A tryptophan on one of the target's strands offers a binder a broad aromatic face, with lysines and tyrosines around it. The target is an L,D-carboxypeptidase/transpeptidase, possibly a single domain of it, and the binder is a helical minibinder of 63 residues. All structures and binding outcomes here are computed, and none is measured.

Target sequence: MEIIVDRKYKKATYTISNLTINGKWFCNVVEDTDRNLDSTMSPEYIKKVKDVNKNGINDDAITAIPKGTYKVTLNVVSPKFVKKDYYKKFCNGKLPRLLNVPGFDGVLMHCGSTAKSSAGCLILGYNKIKGGVIDSQKAFELVYKELLKDKDNITIKIL

Starting binder sequence: QLTKEEAEEFFELAYGAMTDDDREAFEAARREGLSSLNEAQDRFAREMGYKSKREFLEFLKSL

Predicted structure:
Amino acid sequence: MEIIVDRKYKKATYTISNLTINGKWFCNVVEDTDRNLDSTMSPEYIKKVKDVNKNGINDDAITAIPKGTYKVTLNVVSPKFVKKDYYKKFCNGKLPRLLNVPGFDGVLMHCGSTAKSSAGCLILGYNKIKGGVIDSQKAFELVYKELLKDKDNITIKIL
Amino acid sequence: QLTKEEAEEFFELAYGAMTDDDREAFEAARREGLSSLNEAQDRFAREMGYKSKREFLEFLKSL
Repeated sequence: MEIIVDRKYKKATYTISNLTINGKWFCNVVEDTDRNLDSTMSPEYIKKVKDVNKNGINDDAITAIPKGTYKVTLNVVSPKFVKKDYYKKFCNGKLPRLLNVPGFDGVLMHCGSTAKSSAGCLILGYNKIKGGVIDSQKAFELVYKELLKDKDNITIKIL
Repeated sequence: QLTKEEAEEFFELAYGAMTDDDREAFEAARREGLSSLNEAQDRFAREMGYKSKREFLEFLKSL
């Protein structure tokens, strides 16, 4: 099962993509700023690019993940999200998690409206507003249910 | 073939899948007539991985 995230709008503060699963369009994605990172770059270089405010810590959370192909797991509980009733009830806090993203930890697909809630994550929804998405829970659930059909063999390609 | 009403619903529901260039191309096809609009929507639906504009419209209506 292959997820493709095709970045179509790359703006100063957000990135909007189309999401397909096995060649079928399902929804949009909102991410932070695309800084032209790719997965062949060293984690150290990626962390330097992520440090936009140059304070030596990862606290500005305004950078989209590198282009590349990553494995996705549905088997890991996200401690932050399992505390939220919606995620606890829907998926027991086992949000889709991208594995081995260089320079990033805990990269998830989740609900939201704008890049402000992203922190390098992929926010699912329908791009009917400038710089954001609506109906994020519908998109998240539709994608999650599709991923469950082949849960141990999921890849995502960020273009 | 979609009716005129269904073709307008397609445009509204598929908005998020389109680029600005796609939207402009659909507006041009609409001005040329219903046959041109149906053909353009059918090609777009196939690019989105669906067999036809009707199949894609049914998916979009299920959201």

At the start, the binder's Ala17, Met48, Phe56 and Phe59 rest against that tryptophan, the target's Trp25. Each variant is built on and compared with the reference, the best design so far. Substituted residues always belong to the binder.

## Variant 1: the first helix

What comes of leucine in place of Tyr15 and aspartate in place of Gly16? Tyr15 grazes the target's Asn127 and Lys128, while the Gly16 backbone hydrogen-bonds to the target's Lys8 and Asn28.

Prediction: The pair is expected to help, and both substitutions enter the reference. Asp16 keeps the backbone bonds, lies against the target's Trp25, Tyr126 and Lys128, and forms a salt bridge with that lysine. Leu15 makes no lasting contact, and the binder's Asp20 loses a backbone bond to the target's Tyr9. The new charge pair is the likeliest benefit.

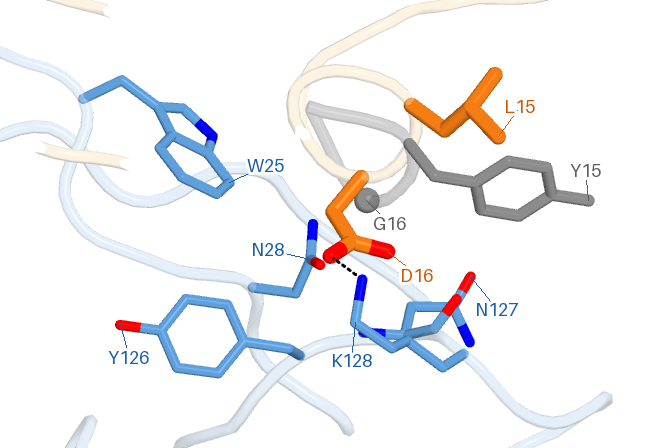
Aspartate in place of Gly16 and leucine in place of Tyr15, old side chains gray and new orange, with target residues including Trp25 and Lys128 in blue. These views use one predicted model apiece and draw its polar contacts as dashes; the text follows the consensus of the predictions, so the two can differ.

## Variant 2: positions 23, 50 and 60

How does the binder fare with proline in place of Arg23, arginine in place of Tyr50 and isoleucine in place of Leu60? Arg23 hydrogen-bonds to the target's Tyr9. Tyr50 leans on the target's Lys24 and bonds to the backbone of Trp25, which Leu60 only brushes.

Prediction: This is predicted to be severely damaging, and no reliable bound arrangement emerges. Proline may disrupt the second helix, and arginine may be a poor stand-in for the tyrosine ring.

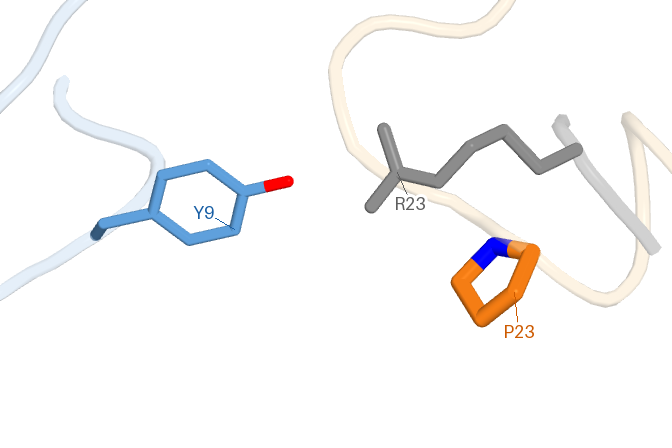
Proline in place of Arg23, overlaid on the reference pose, with the target's Tyr9.

## Variant 3: positions 16, 23 and 60

What about serine in place of Asp16, methionine in place of Arg23 and phenylalanine in place of Leu60? The old residues respectively pair with the target's Lys128, bond to its Tyr9 and skim its Trp25.

Prediction: The combination is expected to hurt. Phe60 reaches the target's Trp25, Phe26 and Tyr126, while the binder's Phe59 trades Trp25 for Lys24. The salt bridge and the bond from position 23 disappear, probably outweighing the added packing.

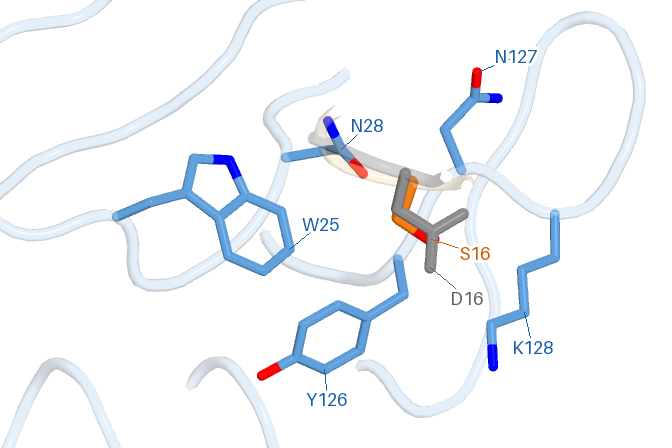
Serine in place of Asp16, with the target's Trp25, Tyr126 and Lys128.

## Variant 4: positions 16, 19 and 48

Does the site suit glutamine in place of Asp16, tyrosine in place of Thr19 and tryptophan in place of Met48? Asp16 holds the salt bridge, and Thr19 grazes the target's Tyr9. Met48 meets the target's Trp25 through both packing and a backbone-to-backbone hydrogen bond.

Prediction: A large loss is expected. Trp48 adds contacts with the target's Asn18 and Thr20, but Gln16 hardly reaches the target and Tyr19 gains nothing. The binder's Met18 and Arg23 also lose hydrogen bonds, suggesting that this side of the interface loosens.

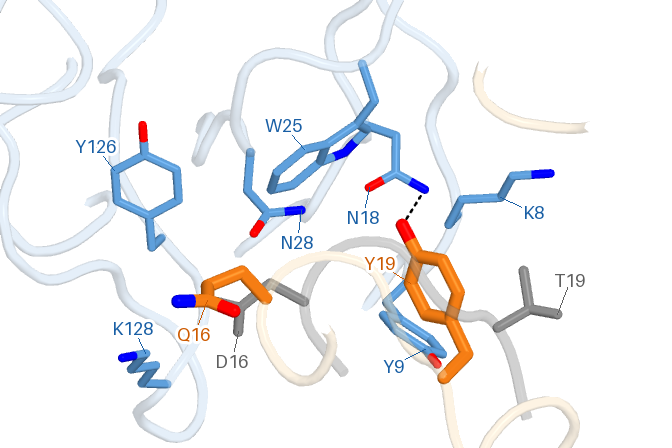
Glutamine in place of Asp16 and tyrosine in place of Thr19, with the target's Lys8, Tyr9 and Lys128.

## Variant 5: positions 16 and 63

What follows from threonine in place of Asp16 and tyrosine in place of Leu63? Asp16 pairs with the target's Lys128, and Leu63 rests on its Tyr126.

Prediction: These are expected to hurt badly. Tyr63 still meets Tyr126 and Thr16 keeps the backbone bonds, but position 16 loses Trp25 and the salt bridge, and the binder's Arg23 releases the target's Tyr9. The missing negative charge plausibly contributes.

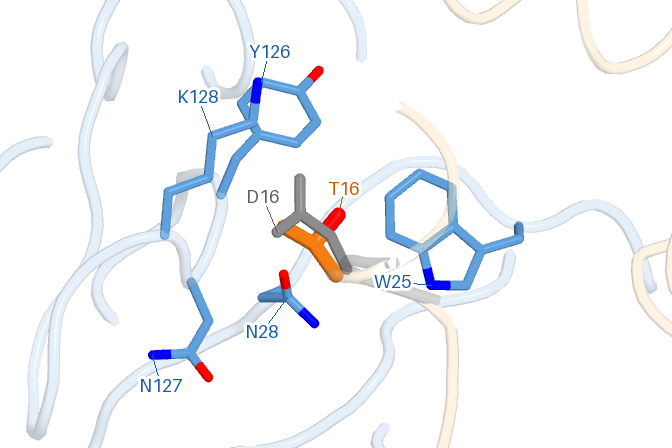
Threonine in place of Asp16, with the target's Trp25, Asn127 and Lys128.

## Variant 6: positions 50 and 63

What happens with phenylalanine in place of Tyr50 and lysine in place of Leu63? Tyr50 bonds to the backbone of the target's Trp25, and Leu63 sits against its Tyr126.

Prediction: The pair is predicted to be highly damaging, leaving the binder's placement uncertain. Phenylalanine lacks the hydroxyl for that bond, and lysine brings positive charge near the target's Lys138. Either could be responsible.

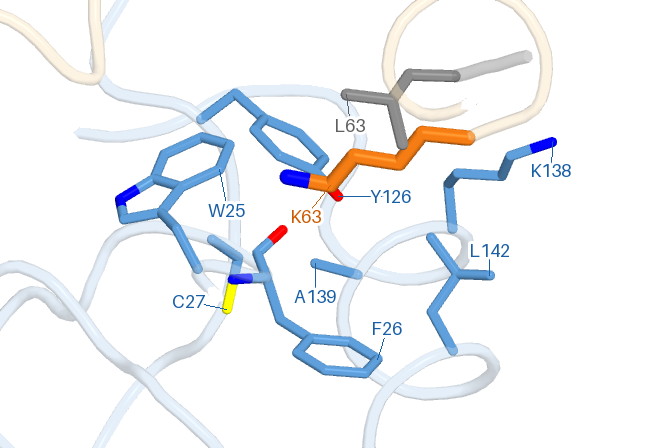
Lysine in place of Leu63, overlaid on the reference pose, with the target's Tyr126, Lys138 and Leu142.

## Variant 7: positions 17, 20 and 50

Where do tyrosine in place of Ala17, tryptophan in place of Asp20 and aspartate in place of Tyr50 lead? Ala17 touches the target's Trp25 and bonds through its backbone to Asn18. Asp20 skims the target's Tyr9, and Tyr50 engages its Lys24 and Trp25.

Prediction: They are expected to hurt greatly, and the model settles on no dependable complex. A ring may crowd the alanine's space, while aspartate is probably too short to do the work of Tyr50.

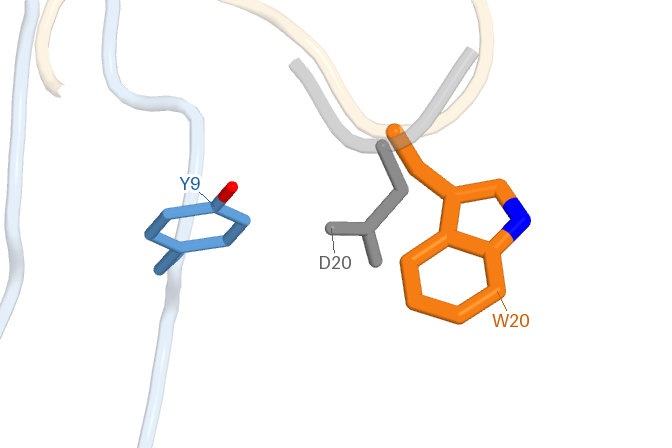
Tryptophan in place of Asp20, overlaid on the reference pose, with the target's Tyr9.

## Variant 8: positions 16, 23 and 60 again

What if glutamine in place of Asp16 accompanies methionine in place of Arg23 and phenylalanine in place of Leu60? The originals contact the target's Lys128, Tyr9 and, faintly, Trp25.

Prediction: The set is predicted to be very damaging. Gln16 bonds to the backbone of the target's Asn127 and Lys128, and Phe60 extends to its Leu142, but the salt bridge and the Arg23 bond are gone. Only position 16 differs from variant 3, so glutamine appears less suitable than serine in this setting, despite its extra hydrogen bonds.

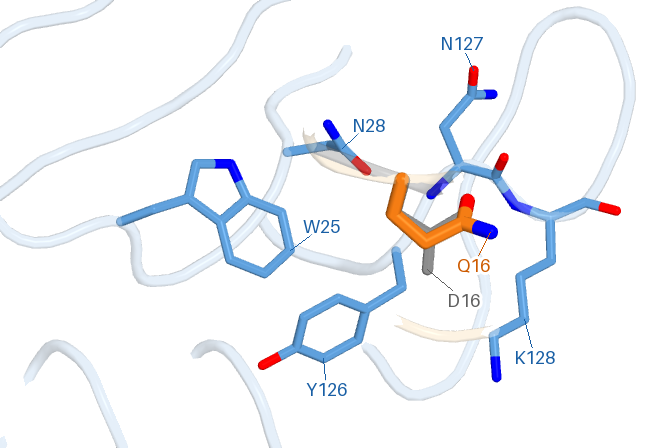
Glutamine in place of Asp16, with the target's Trp25, Asn127 and Lys128.

## Variant 9: positions 17, 20 and 23

How do serine in place of Ala17, asparagine in place of Asp20 and tryptophan in place of Arg23 compare? Ala17 meets the target's Asn18 and Trp25. Asp20 brushes the target's Tyr9, and Arg23 bonds to it.

Prediction: Together they are expected to hurt. Ser17 and Asn20 preserve their predecessors' contacts, but Trp23 finds no steady partner. The lost bond to Tyr9 is one possible cause.

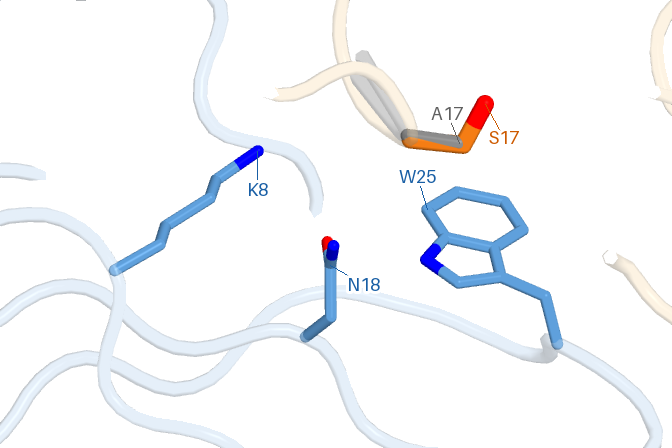
Serine in place of Ala17, with the target's Lys8, Asn18 and Trp25.

## Variant 10: positions 50, 59 and 63

What is the effect of tryptophan in place of Tyr50, tyrosine in place of Phe59 and isoleucine in place of Leu63? Tyr50 contacts the target's Lys24 and Trp25, Phe59 its Trp25 and Leu142, and Leu63 its Tyr126.

Prediction: Heavy damage is predicted, with no trustworthy pose. As in every variant that replaces Tyr50, the binder's placement becomes unclear, suggesting a need for both that ring and its hydroxyl.

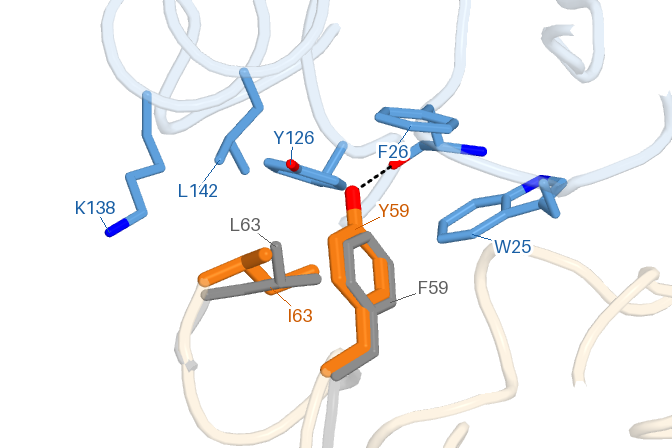
Tyrosine in place of Phe59 and isoleucine in place of Leu63, with the target's Trp25, Tyr126 and Leu142.

## Variant 11: three glutamates

What do arginine in place of Glu32, alanine in place of Glu39 and lysine in place of Glu47 do? Only Glu47 touches the target, lightly, at Gly23.

Prediction: The trio is predicted to be advantageous, and all three join the reference. Lys47 still just grazes Gly23 and the others stay clear, so contacts do not explain the gain. Less repulsion within the acidic binder is one possibility.

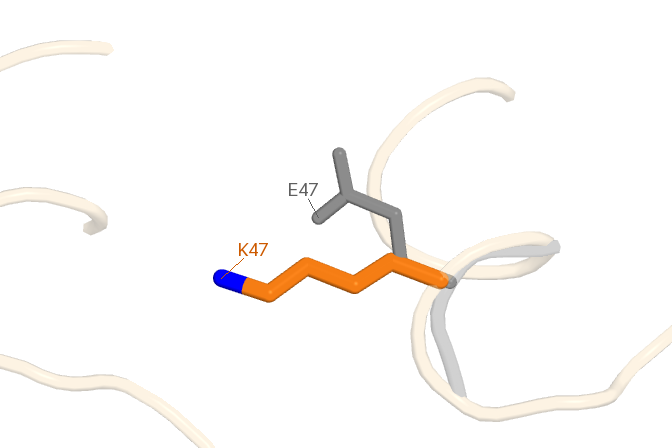
Lysine in place of Glu47, with no target residue near enough to draw.

## Variant 12: positions 17, 47 and 60

What results from leucine in place of Ala17, serine in place of Lys47 and alanine in place of Leu60? Ala17 sits against the target's Trp25, while Lys47 and Leu60 only skim its Gly23 and Trp25, respectively.

Prediction: This is expected to hurt severely, and no convincing complex forms. Branched leucine may fit poorly at position 17, or shrinking Leu60 may weaken the binder's own packing.

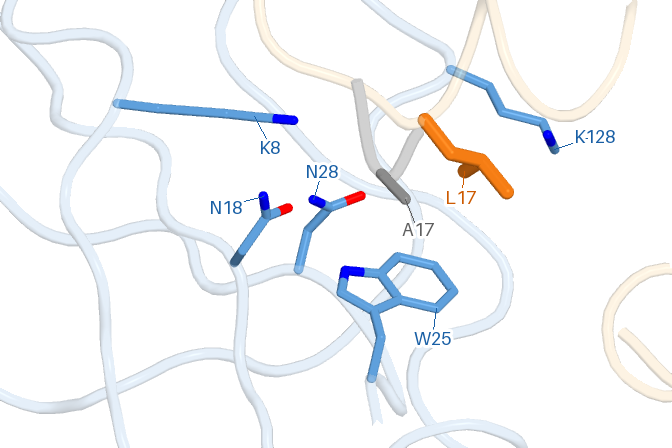
Leucine in place of Ala17, overlaid on the reference pose, with the target's Lys8, Asn18 and Trp25.

## Variant 13: positions 16, 20 and 23

How does the target receive phenylalanine in place of Asp16, glutamate in place of Asp20 and glutamate in place of Arg23? Asp16 pairs with the target's Lys128, and in the present reference both Asp20 and Arg23 hydrogen-bond to its Tyr9.

Prediction: The changes are predicted to be strongly damaging. Phe16 lies against the target's Asn127 and Lys128 but leaves Trp25, and neither glutamate holds Tyr9. Losing polar links at both spots probably accounts for the decline.

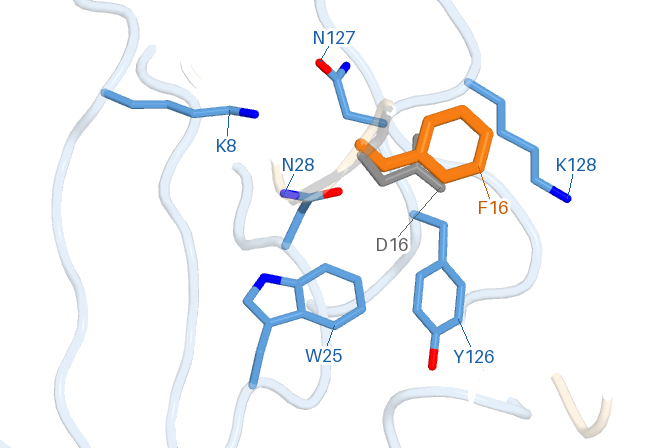
Phenylalanine in place of Asp16, with the target's Trp25, Asn127 and Lys128.

## Variant 14: positions 18, 48 and 63

What about aspartate in place of Met18, leucine in place of Met48 and phenylalanine in place of Leu63? Their backbones currently bond to the target's Lys8, Trp25 and Lys138, respectively. Met48 also presses on Trp25, and Leu63 on the target's Tyr126.

Prediction: They are expected to hurt substantially, leaving the pose unresolved. Backbone bonds depend on local shape, which any of these side chains might disturb.

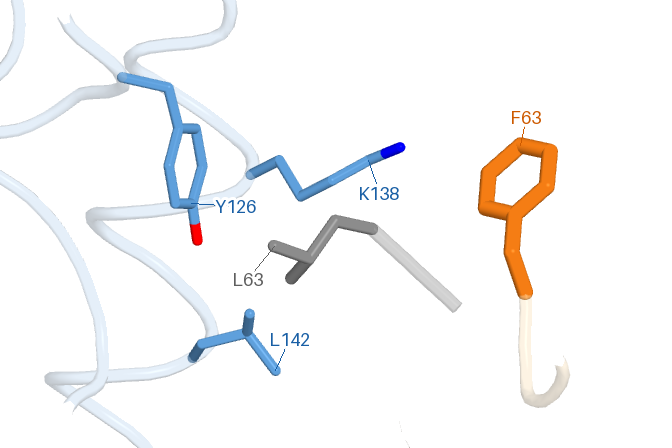
Phenylalanine in place of Leu63, overlaid on the reference pose, with the target's Tyr126, Lys138 and Leu142.

## Variant 15: positions 16, 17 and 48

What comes of glutamine in place of Asp16, methionine in place of Ala17 and phenylalanine in place of Met48? All three originals touch the target's Trp25, and Asp16 also pairs with its Lys128.

Prediction: The variant is predicted to be damaging. All three newcomers keep the backbone bonds and the Trp25 contact, so larger residues can fit at 17 and 48. The binder's Met18 even gains a backbone bond to the target's Tyr9. Gln16 loses Lys128, however, again pointing toward the salt bridge.

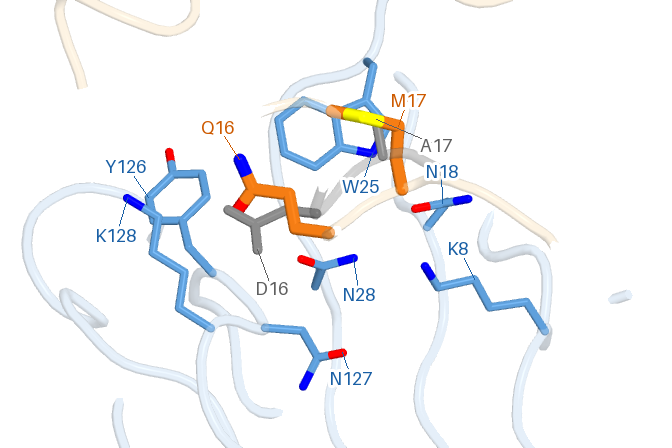
Glutamine in place of Asp16 and methionine in place of Ala17, with the target's Asn18, Trp25 and Lys128.

## Variant 16: positions 1 and 37

Do asparagine in place of Gln1 and methionine in place of Leu37 matter? Neither original has a lasting target contact.

Prediction: Both are predicted to be tolerated, with essentially no change, and the reference stays as it is. The new residues also remain off the interface, and their similar chemistry probably disturbs little.

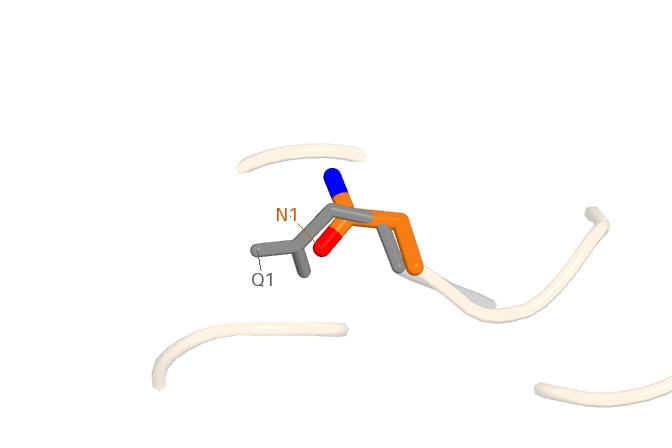
Asparagine in place of Gln1, with no target residue close enough to show.

## Variant 17: positions 18, 56 and 59

What happens with leucine in place of Met18, tryptophan in place of Phe56 and tyrosine in place of Phe59? The Met18 backbone bonds to the target's Lys8, and both phenylalanines rest on its Trp25.

Prediction: These are expected to hurt considerably. Yet both new rings keep Trp25, Tyr59 packs and hydrogen-bonds with the target's Phe26, and Leu18 adds a backbone bond to its Tyr9. The contacts leave the loss unexplained, though the larger rings may strain the binder's core.

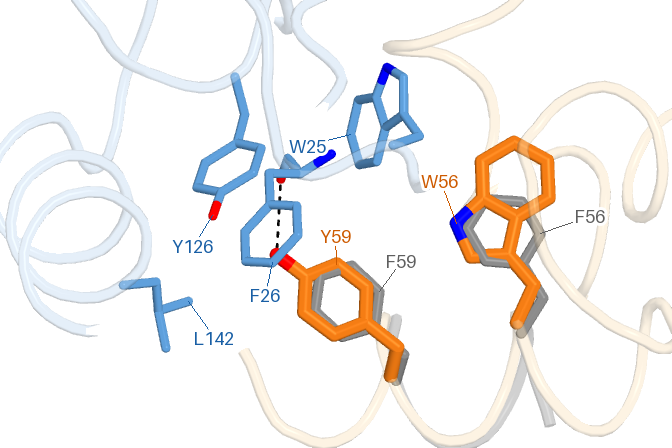
Tyrosine in place of Phe59 and tryptophan in place of Phe56, with the target's Trp25 and Phe26.

## Variant 18: the middle helices

What follows from methionine in place of the binder's Phe26, alanine in place of Ser36 and methionine in place of Leu37? None of the three steadily touches the target.

Prediction: The set is expected to help, and all three are kept. They make no lasting target contacts, so any benefit is presumably indirect, perhaps through internal packing or alanine's preference for helices. Met37 also appears in the neutral variant 16, hinting that the other two contribute.

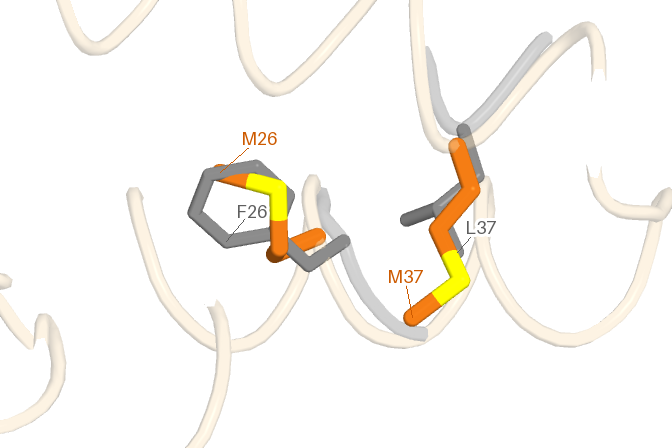
Methionine in place of the binder's Phe26 and Leu37, with no target residue within drawing range.

## What the target wants

The best design combines variants 1, 11 and 18. It is predicted to be far better than the start, with a confidently modelled interface.

Final binder sequence: QLTKEEAEEFFELALDAMTDDDREAMEAARRRGLSAMNAAQDRFARKMGYKSKREFLEFLKSL

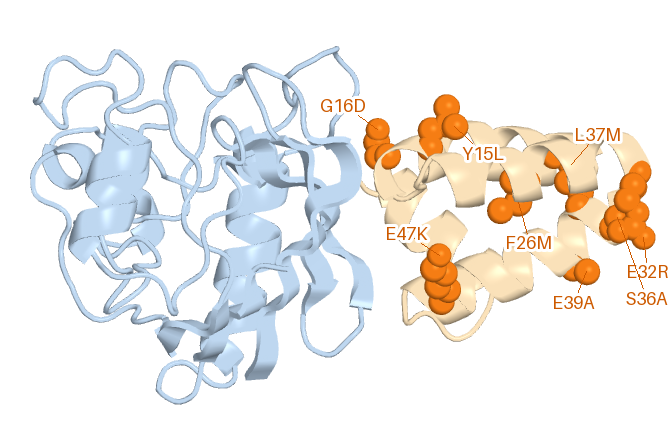
The final complex, target pale blue and binder pale orange, with side chains that differ from the start as orange spheres.

The predictions favor surrounding the target's Trp25 with a small Ala17, a flexible Met48 and the nonpolar rings of Phe56 and Phe59. Tyr50 adds a ring against the target's Lys24 and a hydroxyl for the Trp25 backbone, while Leu63 supplies nonpolar contact with the target's Tyr126.

They also favor a short, negative side chain at binder position 16, facing the target's Lys128. The backbone of binder residues 16 to 18 bonds to the target's Lys8, Asn18 and Asn28, and Asp20 bonds to its Tyr9. Arg23 seems worth keeping, although its own bond to Tyr9 is absent from the final model. Changes away from the interface can also help.

The predictions argue against replacing Asp16 or Tyr50, and against adding bulk around the target's Trp25 merely to gain contacts. Because substitutions always come in groups, these preferences for individual positions remain inferences.